User: Here is a 69-residue minibinder against a DUF2528 family protein from Pseudomonadota.

Target: MKKRYKLDSGMDTSITLEIDTGKIPEDLAREINAFWIEGDYILDLSDGDAFQAVARRAAGPLLGYLLDGYHERGAVETLAGDEGWPDAANGGITIIDHEIPLLGSGDFEVTEIAA

Starting design: SSSLSFEEEAKRMIKVDPQAKEIFEKLKEKIAEESGGSLSDEEIEEIAYRYLRRNSGMPKATMEEFLRQ

Predicted starting complex, target first:
Amino acid sequence: MKKRYKLDSGMDTSITLEIDTGKIPEDLAREINAFWIEGDYILDLSDGDAFQAVARRAAGPLLGYLLDGYHERGAVETLAGDEGWPDAANGGITIIDHEIPLLGSGDFEVTEIAA
Amino acid sequence: SSSLSFEEEAKRMIKVDPQAKEIFEKLKEKIAEESGGSLSDEEIEEIAYRYLRRNSGMPKATMEEFLRQ
Repeated sequence: MKKRYKLDSGMDTSITLEIDTGKIPEDLAREINAFWIEGDYILDLSDGDAFQAVARRAAGPLLGYLLDGYHERGAVETLAGDEGWPDAANGGITIIDHEIPLLGSGDFEVTEIAA
Repeated sequence: SSSLSFEEEAKRMIKVDPQAKEIFEKLKEKIAEESGGSLSDEEIEEIAYRYLRRNSGMPKATMEEFLRQ
């Protein structure tokens, strides 16, 4: 069974993650979430949904890799090699879509301010 | 508002997460000791709340080692 979560942060940052619950079963999802501090808080924010908790944990690192120029599959492959992430994350988590801020030199509004 | 302060978010976290509460109390003790008594209780709490929220992606073992020092 596959579950999809759209995660939004502000107006210009989002990621949609699909979790294959056959590759990442609920007990593994709970273990992933519990690797870091605040695990009970994240699970509470997720209304007890361990798969949502995993999505919350994955979103930041994946967006960071995408900002560094990784393509979506490469971002997930890299995450699956990071501390706290099982090999099963590769293929168990899929990026369906994302939006990251434009940070090129021409994308900024500039105001000079008094020194 | 939809944008809670770091303090409000941390207060919610320690209310529902006993481990986060224990970390918060140990952070306050460490901050108080390092400050040599120069900080009020409110200052110590604010520093501890900010640290906890800024480091929410820290592995449990890493946090435990930091607090042991």

How does it sit?

Expert: Every structure and binding effect here is computed, not measured. The binder's R12, M13 and V16, in helix 1, lie against target Y41, and R12 forms a salt bridge with target D44. Binder D17 hydrogen-bonds to the backbone of target G39, D40 and Y41. Binder M58, P59 and K60 run along target A34 to I37, while binder I23 and M63 also touch I37, a hydrophobic loop residue.

User: Does the F6Y variant hold the target more tightly?

Expert: Seemingly not; its predicted grip stays similar. Neither ring makes a lasting target contact from this helix 1 position. The starting design remains the current lead.

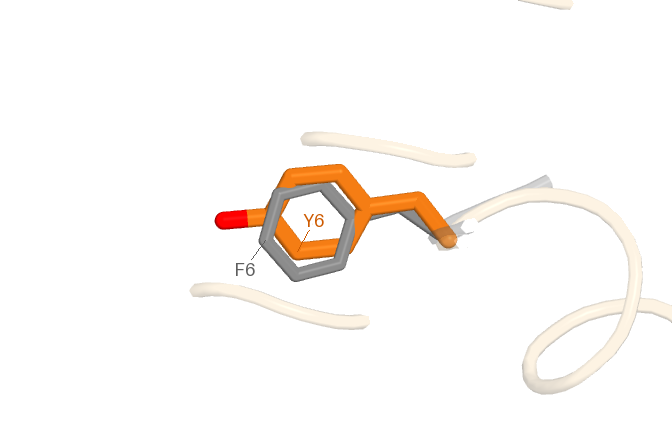
F6Y, with the old side chain gray and the new one orange; target residues, otherwise blue, are too distant to appear. Here and below, any dashes link polar atoms that lie close in one sampled model; the discussion ignores those that don't recur across predictions.

User: Suppose M13Y, S56Y and M58W are present. Is this a poorer binder?

Expert: Yes, a far poorer one in the prediction. Binder M13 rests on target E38 and Y41, loop residue S56 grazes the site, and M58 bonds backbone to backbone with target I37. The variant has no reliable placement. The rings may crowd the interface, but none can be blamed individually.

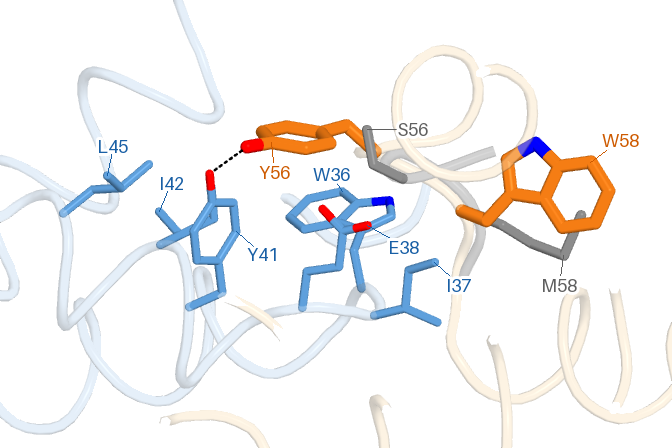
S56Y and M58W with target W36, I37, E38, Y41, I42 and L45.

User: Would V16K bind better or worse than the current lead?

Expert: Far worse, as modelled. The valine fits against Y41 and D44 on a target helix. Lysine could in principle pair with D44, yet no convincing complex emerges, suggesting that compact packing matters more here.

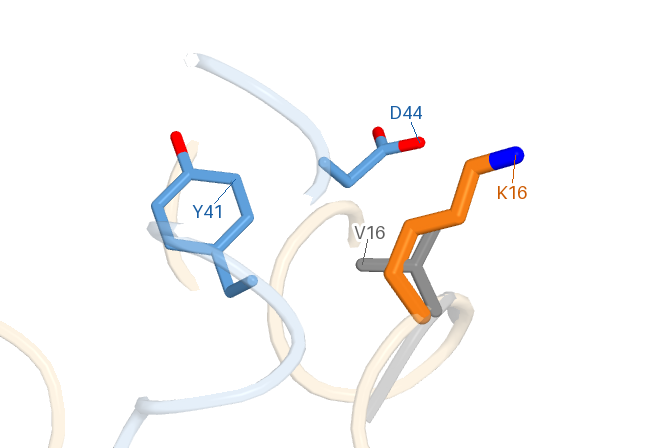
V16K with target Y41 and D44.

User: How does A20L alter recognition of the target?

Expert: Predicted recognition is essentially unchanged. Leucine reaches from helix 2 to target E38, where alanine has no steady contact, but a greasy group may gain little beside glutamate. It is not kept.

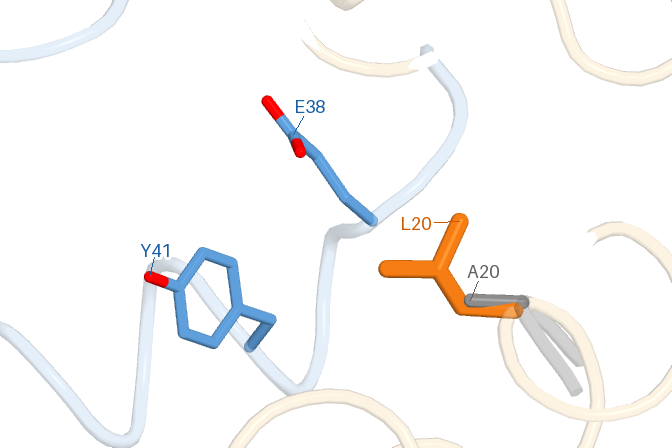
A20L with target E38 and Y41.

User: Estimate whether Q19Y improves, impairs or maintains binding.

Expert: It likely improves predicted binding, and joins the current lead. In helix 2, glutamine only brushes target I37, whereas tyrosine packs against it, plausibly covering that nonpolar side chain better. Binder M58 also gains packing on I37, and binder S56 a backbone hydrogen bond with target E38. Meanwhile, binder R12 loses its salt bridge and its packing on target Y41, and binder D17 leaves target E38.

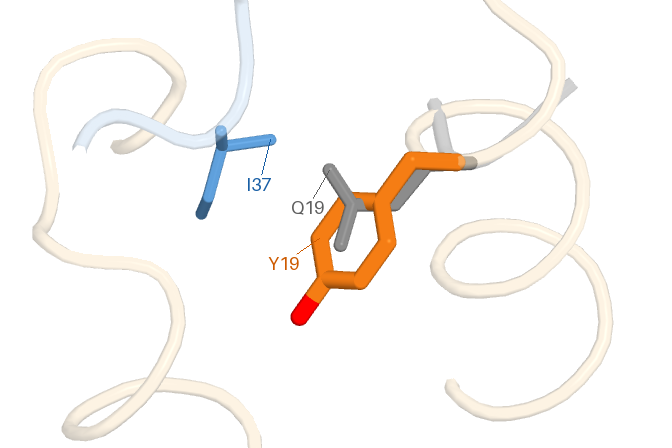
Q19Y with target I37.

User: Does a variant with D17Y, L52E and P59D hold on more tightly?

Expert: Seemingly not; its computed grip loosens greatly, leaving no dependable pose. In the current lead, binder D17 bonds to the target backbone, L52 in helix 3 skims target I37, and loop residue P59 lies on target F35 and W36. New carboxylates may suit these nonpolar neighbours poorly, though the tyrosine could also be responsible.

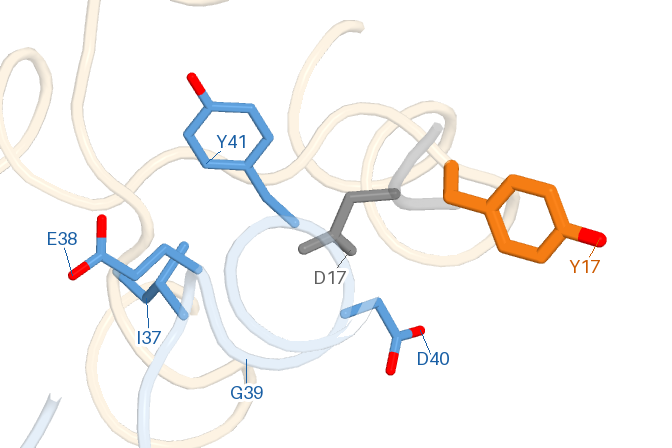
D17Y, laid onto the earlier design's pose, with target I37 to Y41.

User: Suppose only D17N is present. Does the binder become poorer?

Expert: Yes, it is predicted to. Asparagine removes a negative charge near target D40, but trades hydrogen bonds to the backbone of target D40 and Y41 for bonding to that of I37, and stops packing on Y41. The lost anchoring may outweigh the charge relief.

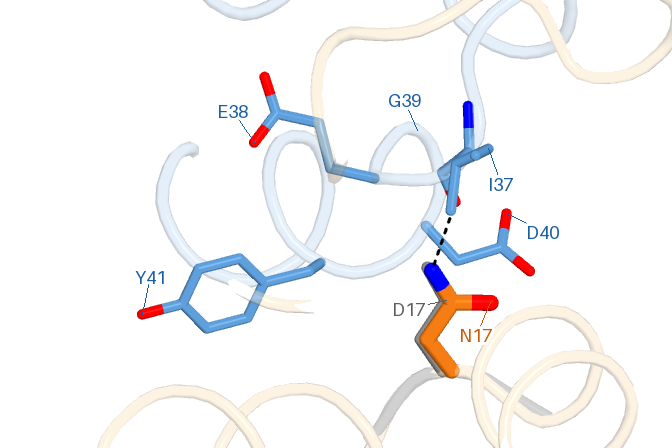
D17N with target I37 to Y41.

User: Would D17N with S56Y and P59I bind better or worse than the current lead?

Expert: Much worse, by prediction, and its position is uncertain. The substitutions alter residues that support target D40 and Y41, E38, and F35 and W36, respectively. D17N is already unfavorable alone; the other effects cannot be separated.

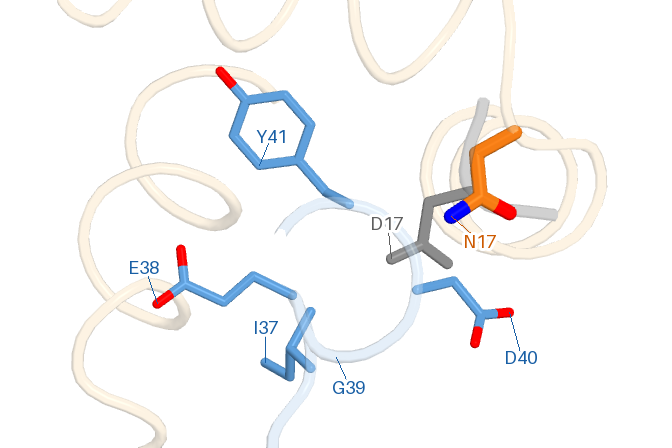
D17N, overlaid on the earlier design's pose, with target I37 to Y41.

User: How does R12H alter recognition?

Expert: Modelled recognition worsens. The arginine now hardly reaches target Y41, while histidine packs on it and hydrogen-bonds to target D44. These added contacts do not explain the decline.

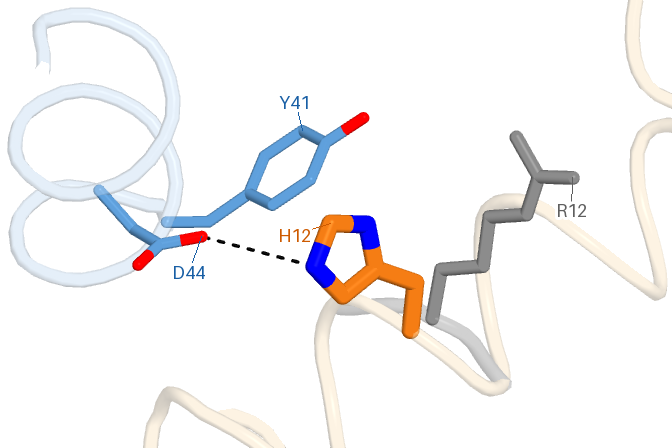
R12H with target Y41 and D44.

User: Estimate whether S56R improves, impairs or maintains binding.

Expert: It is expected to maintain it, so serine stays. Arginine still leans on target E38, but loses serine's hydrogen bonds there and forms no salt bridge. Binder D17 gains packing on E38, while binder V16, D17 and M58 lose it on target D44, Y41 and I37, respectively.

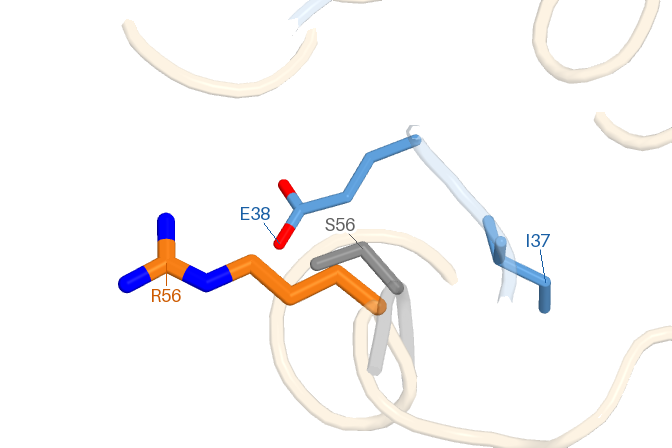
S56R with target I37 and E38.

User: Does the V16F variant hold on more tightly?

Expert: Seemingly not; its predicted grip is far looser. Valine's fit against target Y41 and D44 gives way to an unresolved arrangement. As with lysine, the side chain may be too large.

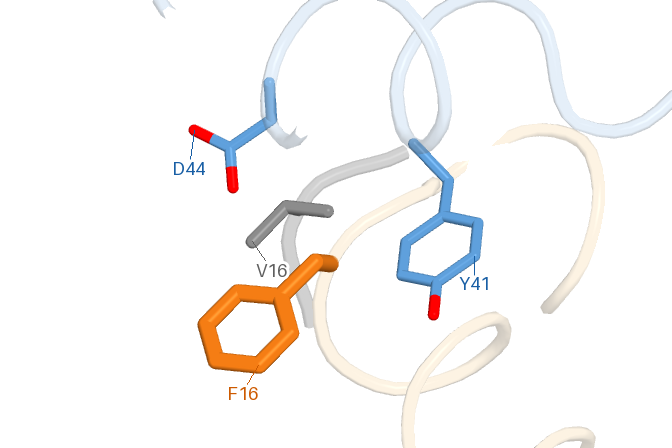
V16F with target Y41 and D44.

User: Suppose D17S is present. Is this a poorer binder?

Expert: No, a better one as computed, and it becomes the current lead. Serine gives up aspartate's bonds to the target backbone, but hydrogen-bonds to target D40 and stays packed against it. Since asparagine is also neutral, the benefit probably involves the small hydroxyl partnering D40, beyond simply removing repulsion.

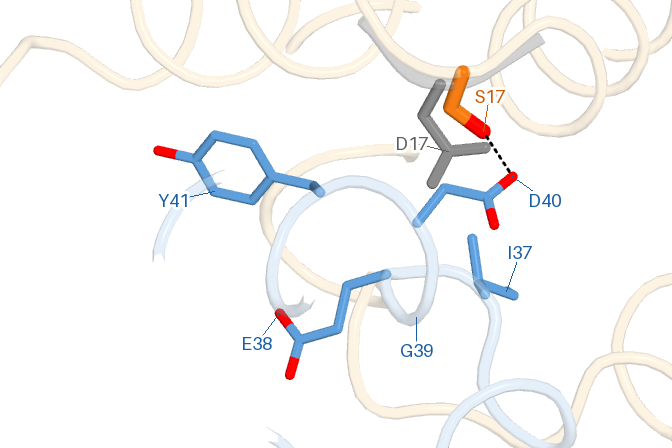
D17S with target I37 to Y41.

User: Would M13R, S56Y and M63G together bind better or worse?

Expert: Far worse than the current lead, the predictions say, with no trustworthy docking. Binder M13 and S56 both engage target E38, and M63 in helix 4 covers target I37. Glycine removes that cover and may weaken the helix, though its share is unknown.

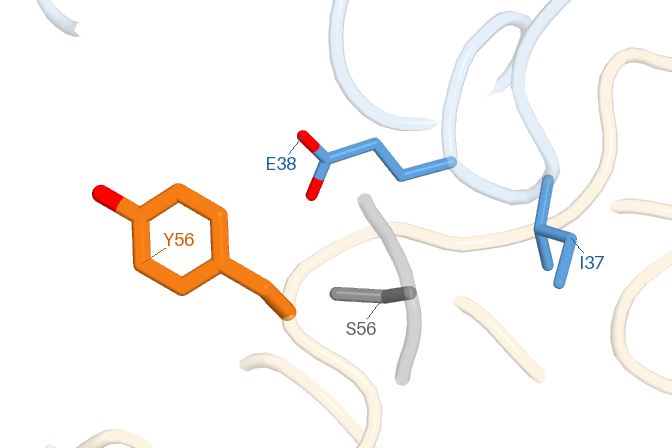
S56Y, laid onto the earlier design's pose, with target I37 and E38.

User: How does Y19L alter recognition?

Expert: Predicted recognition worsens sharply. Leucine fails to keep tyrosine's contact with target I37. Binder M58 also loses its packing there, and hydrogen bonds from binder E9 to target Y41 and binder S17 to target D40 disappear. Hydrophobicity alone seems insufficient; the ring's reach may matter.

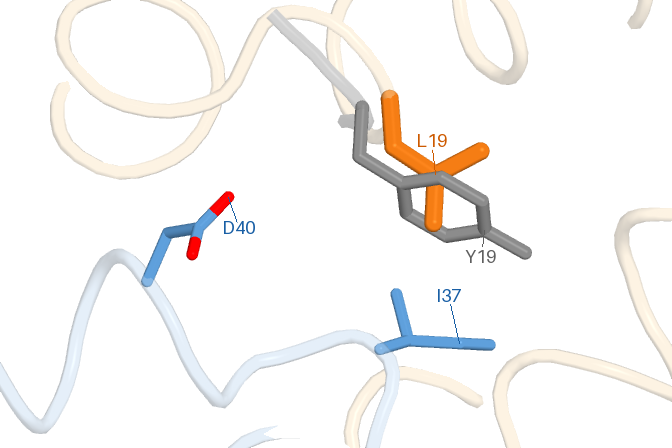
Y19L with target I37 and D40.

User: Estimate the effect of E9T, V16A and P59Y on binding.

Expert: They are expected to impair it severely, and no clear pose remains. Binder E9 and V16 in helix 1 both touch target Y41, and binder P59 meets target F35 and W36. Shorter side chains or a less rigid loop could each contribute.

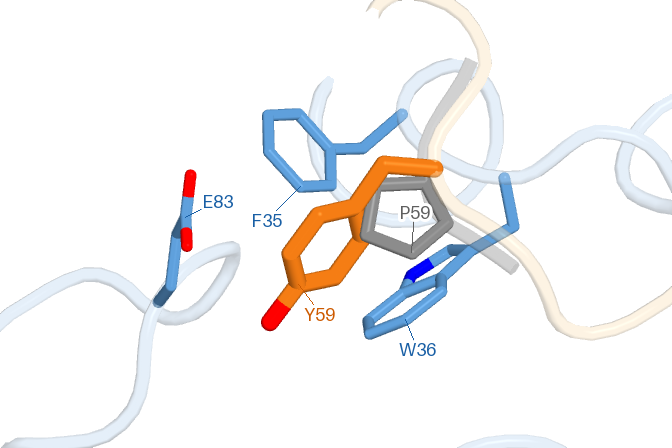
P59Y with target F35, W36 and E83.

User: Does a variant with A20L, L52I and G57Q hold on more tightly?

Expert: Seemingly yes, by prediction, and all three enter the current lead. Unlike alanine, binder L20 packs on target I37, while position 52 loses its faint touch there. Loop residue Q57, like glycine, only grazes target W36, E38 and R57. Better burial of I37 is plausible, but A20L alone is neutral in the starting design, so no single substitution earns the credit.

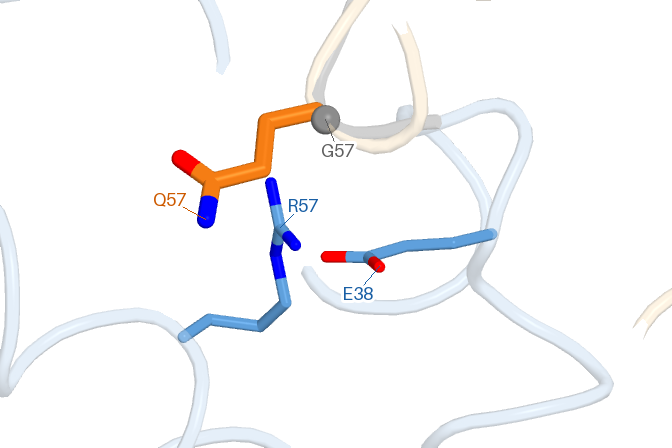
G57Q with target E38 and R57.

User: Suppose A61P is present. Does the binder become poorer?

Expert: No, it is modelled as about equally good. Proline in helix 4 adds packing on target F35 that alanine lacks, without evident benefit, and is not kept.

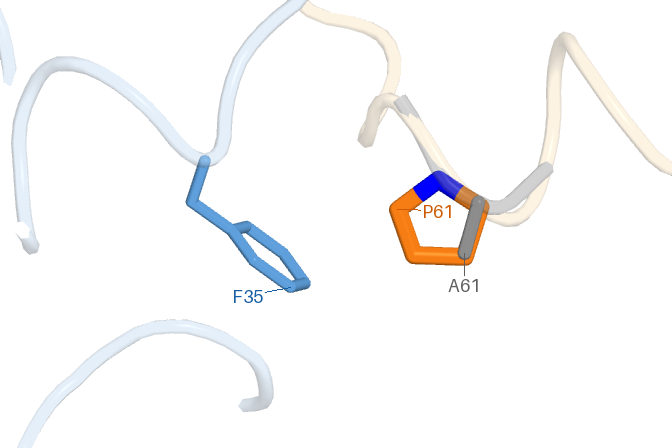
A61P with target F35.

User: Which design comes out best overall?

Expert: The one carrying D17S, Q19Y, A20L, L52I and G57Q. It is predicted to bind far better than the start, with a confidently modelled interface.

Final design: SSSLSFEEEAKRMIKVSPYLKEIFEKLKEKIAEESGGSLSDEEIEEIAYRYIRRNSQMPKATMEEFLRQ

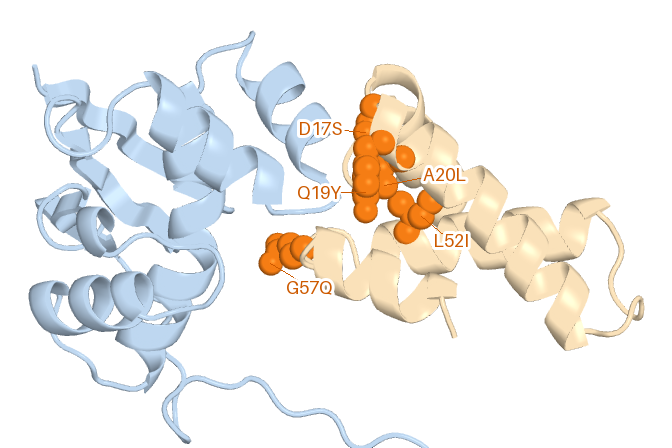
The final complex, with the target pale blue, the binder pale orange and side chains that differ from the start as orange spheres.

User: What does this target want from a binder?

Expert: The predictions favor a nonpolar enclosure for target I37, built from binder Y19, L20, M58, K60 and M63, with tyrosine much preferred to leucine at 19. Binder S56, M58 and K60 pair their backbones with target E38, I37 and F35, while binder P59 lies on target F35 and W36. At target Y41, the favored design keeps binder M13 and a compact V16, and beside target D40 it has a small hydroxyl, binder S17.

On the binder, the predictions disfavor lysine or phenylalanine at 16, asparagine at 17 and histidine at 12. Combinations replacing M13 or P59, or introducing Y56, also fare badly, although those substitutions are never isolated. An extra contact alone does not ensure better predicted binding.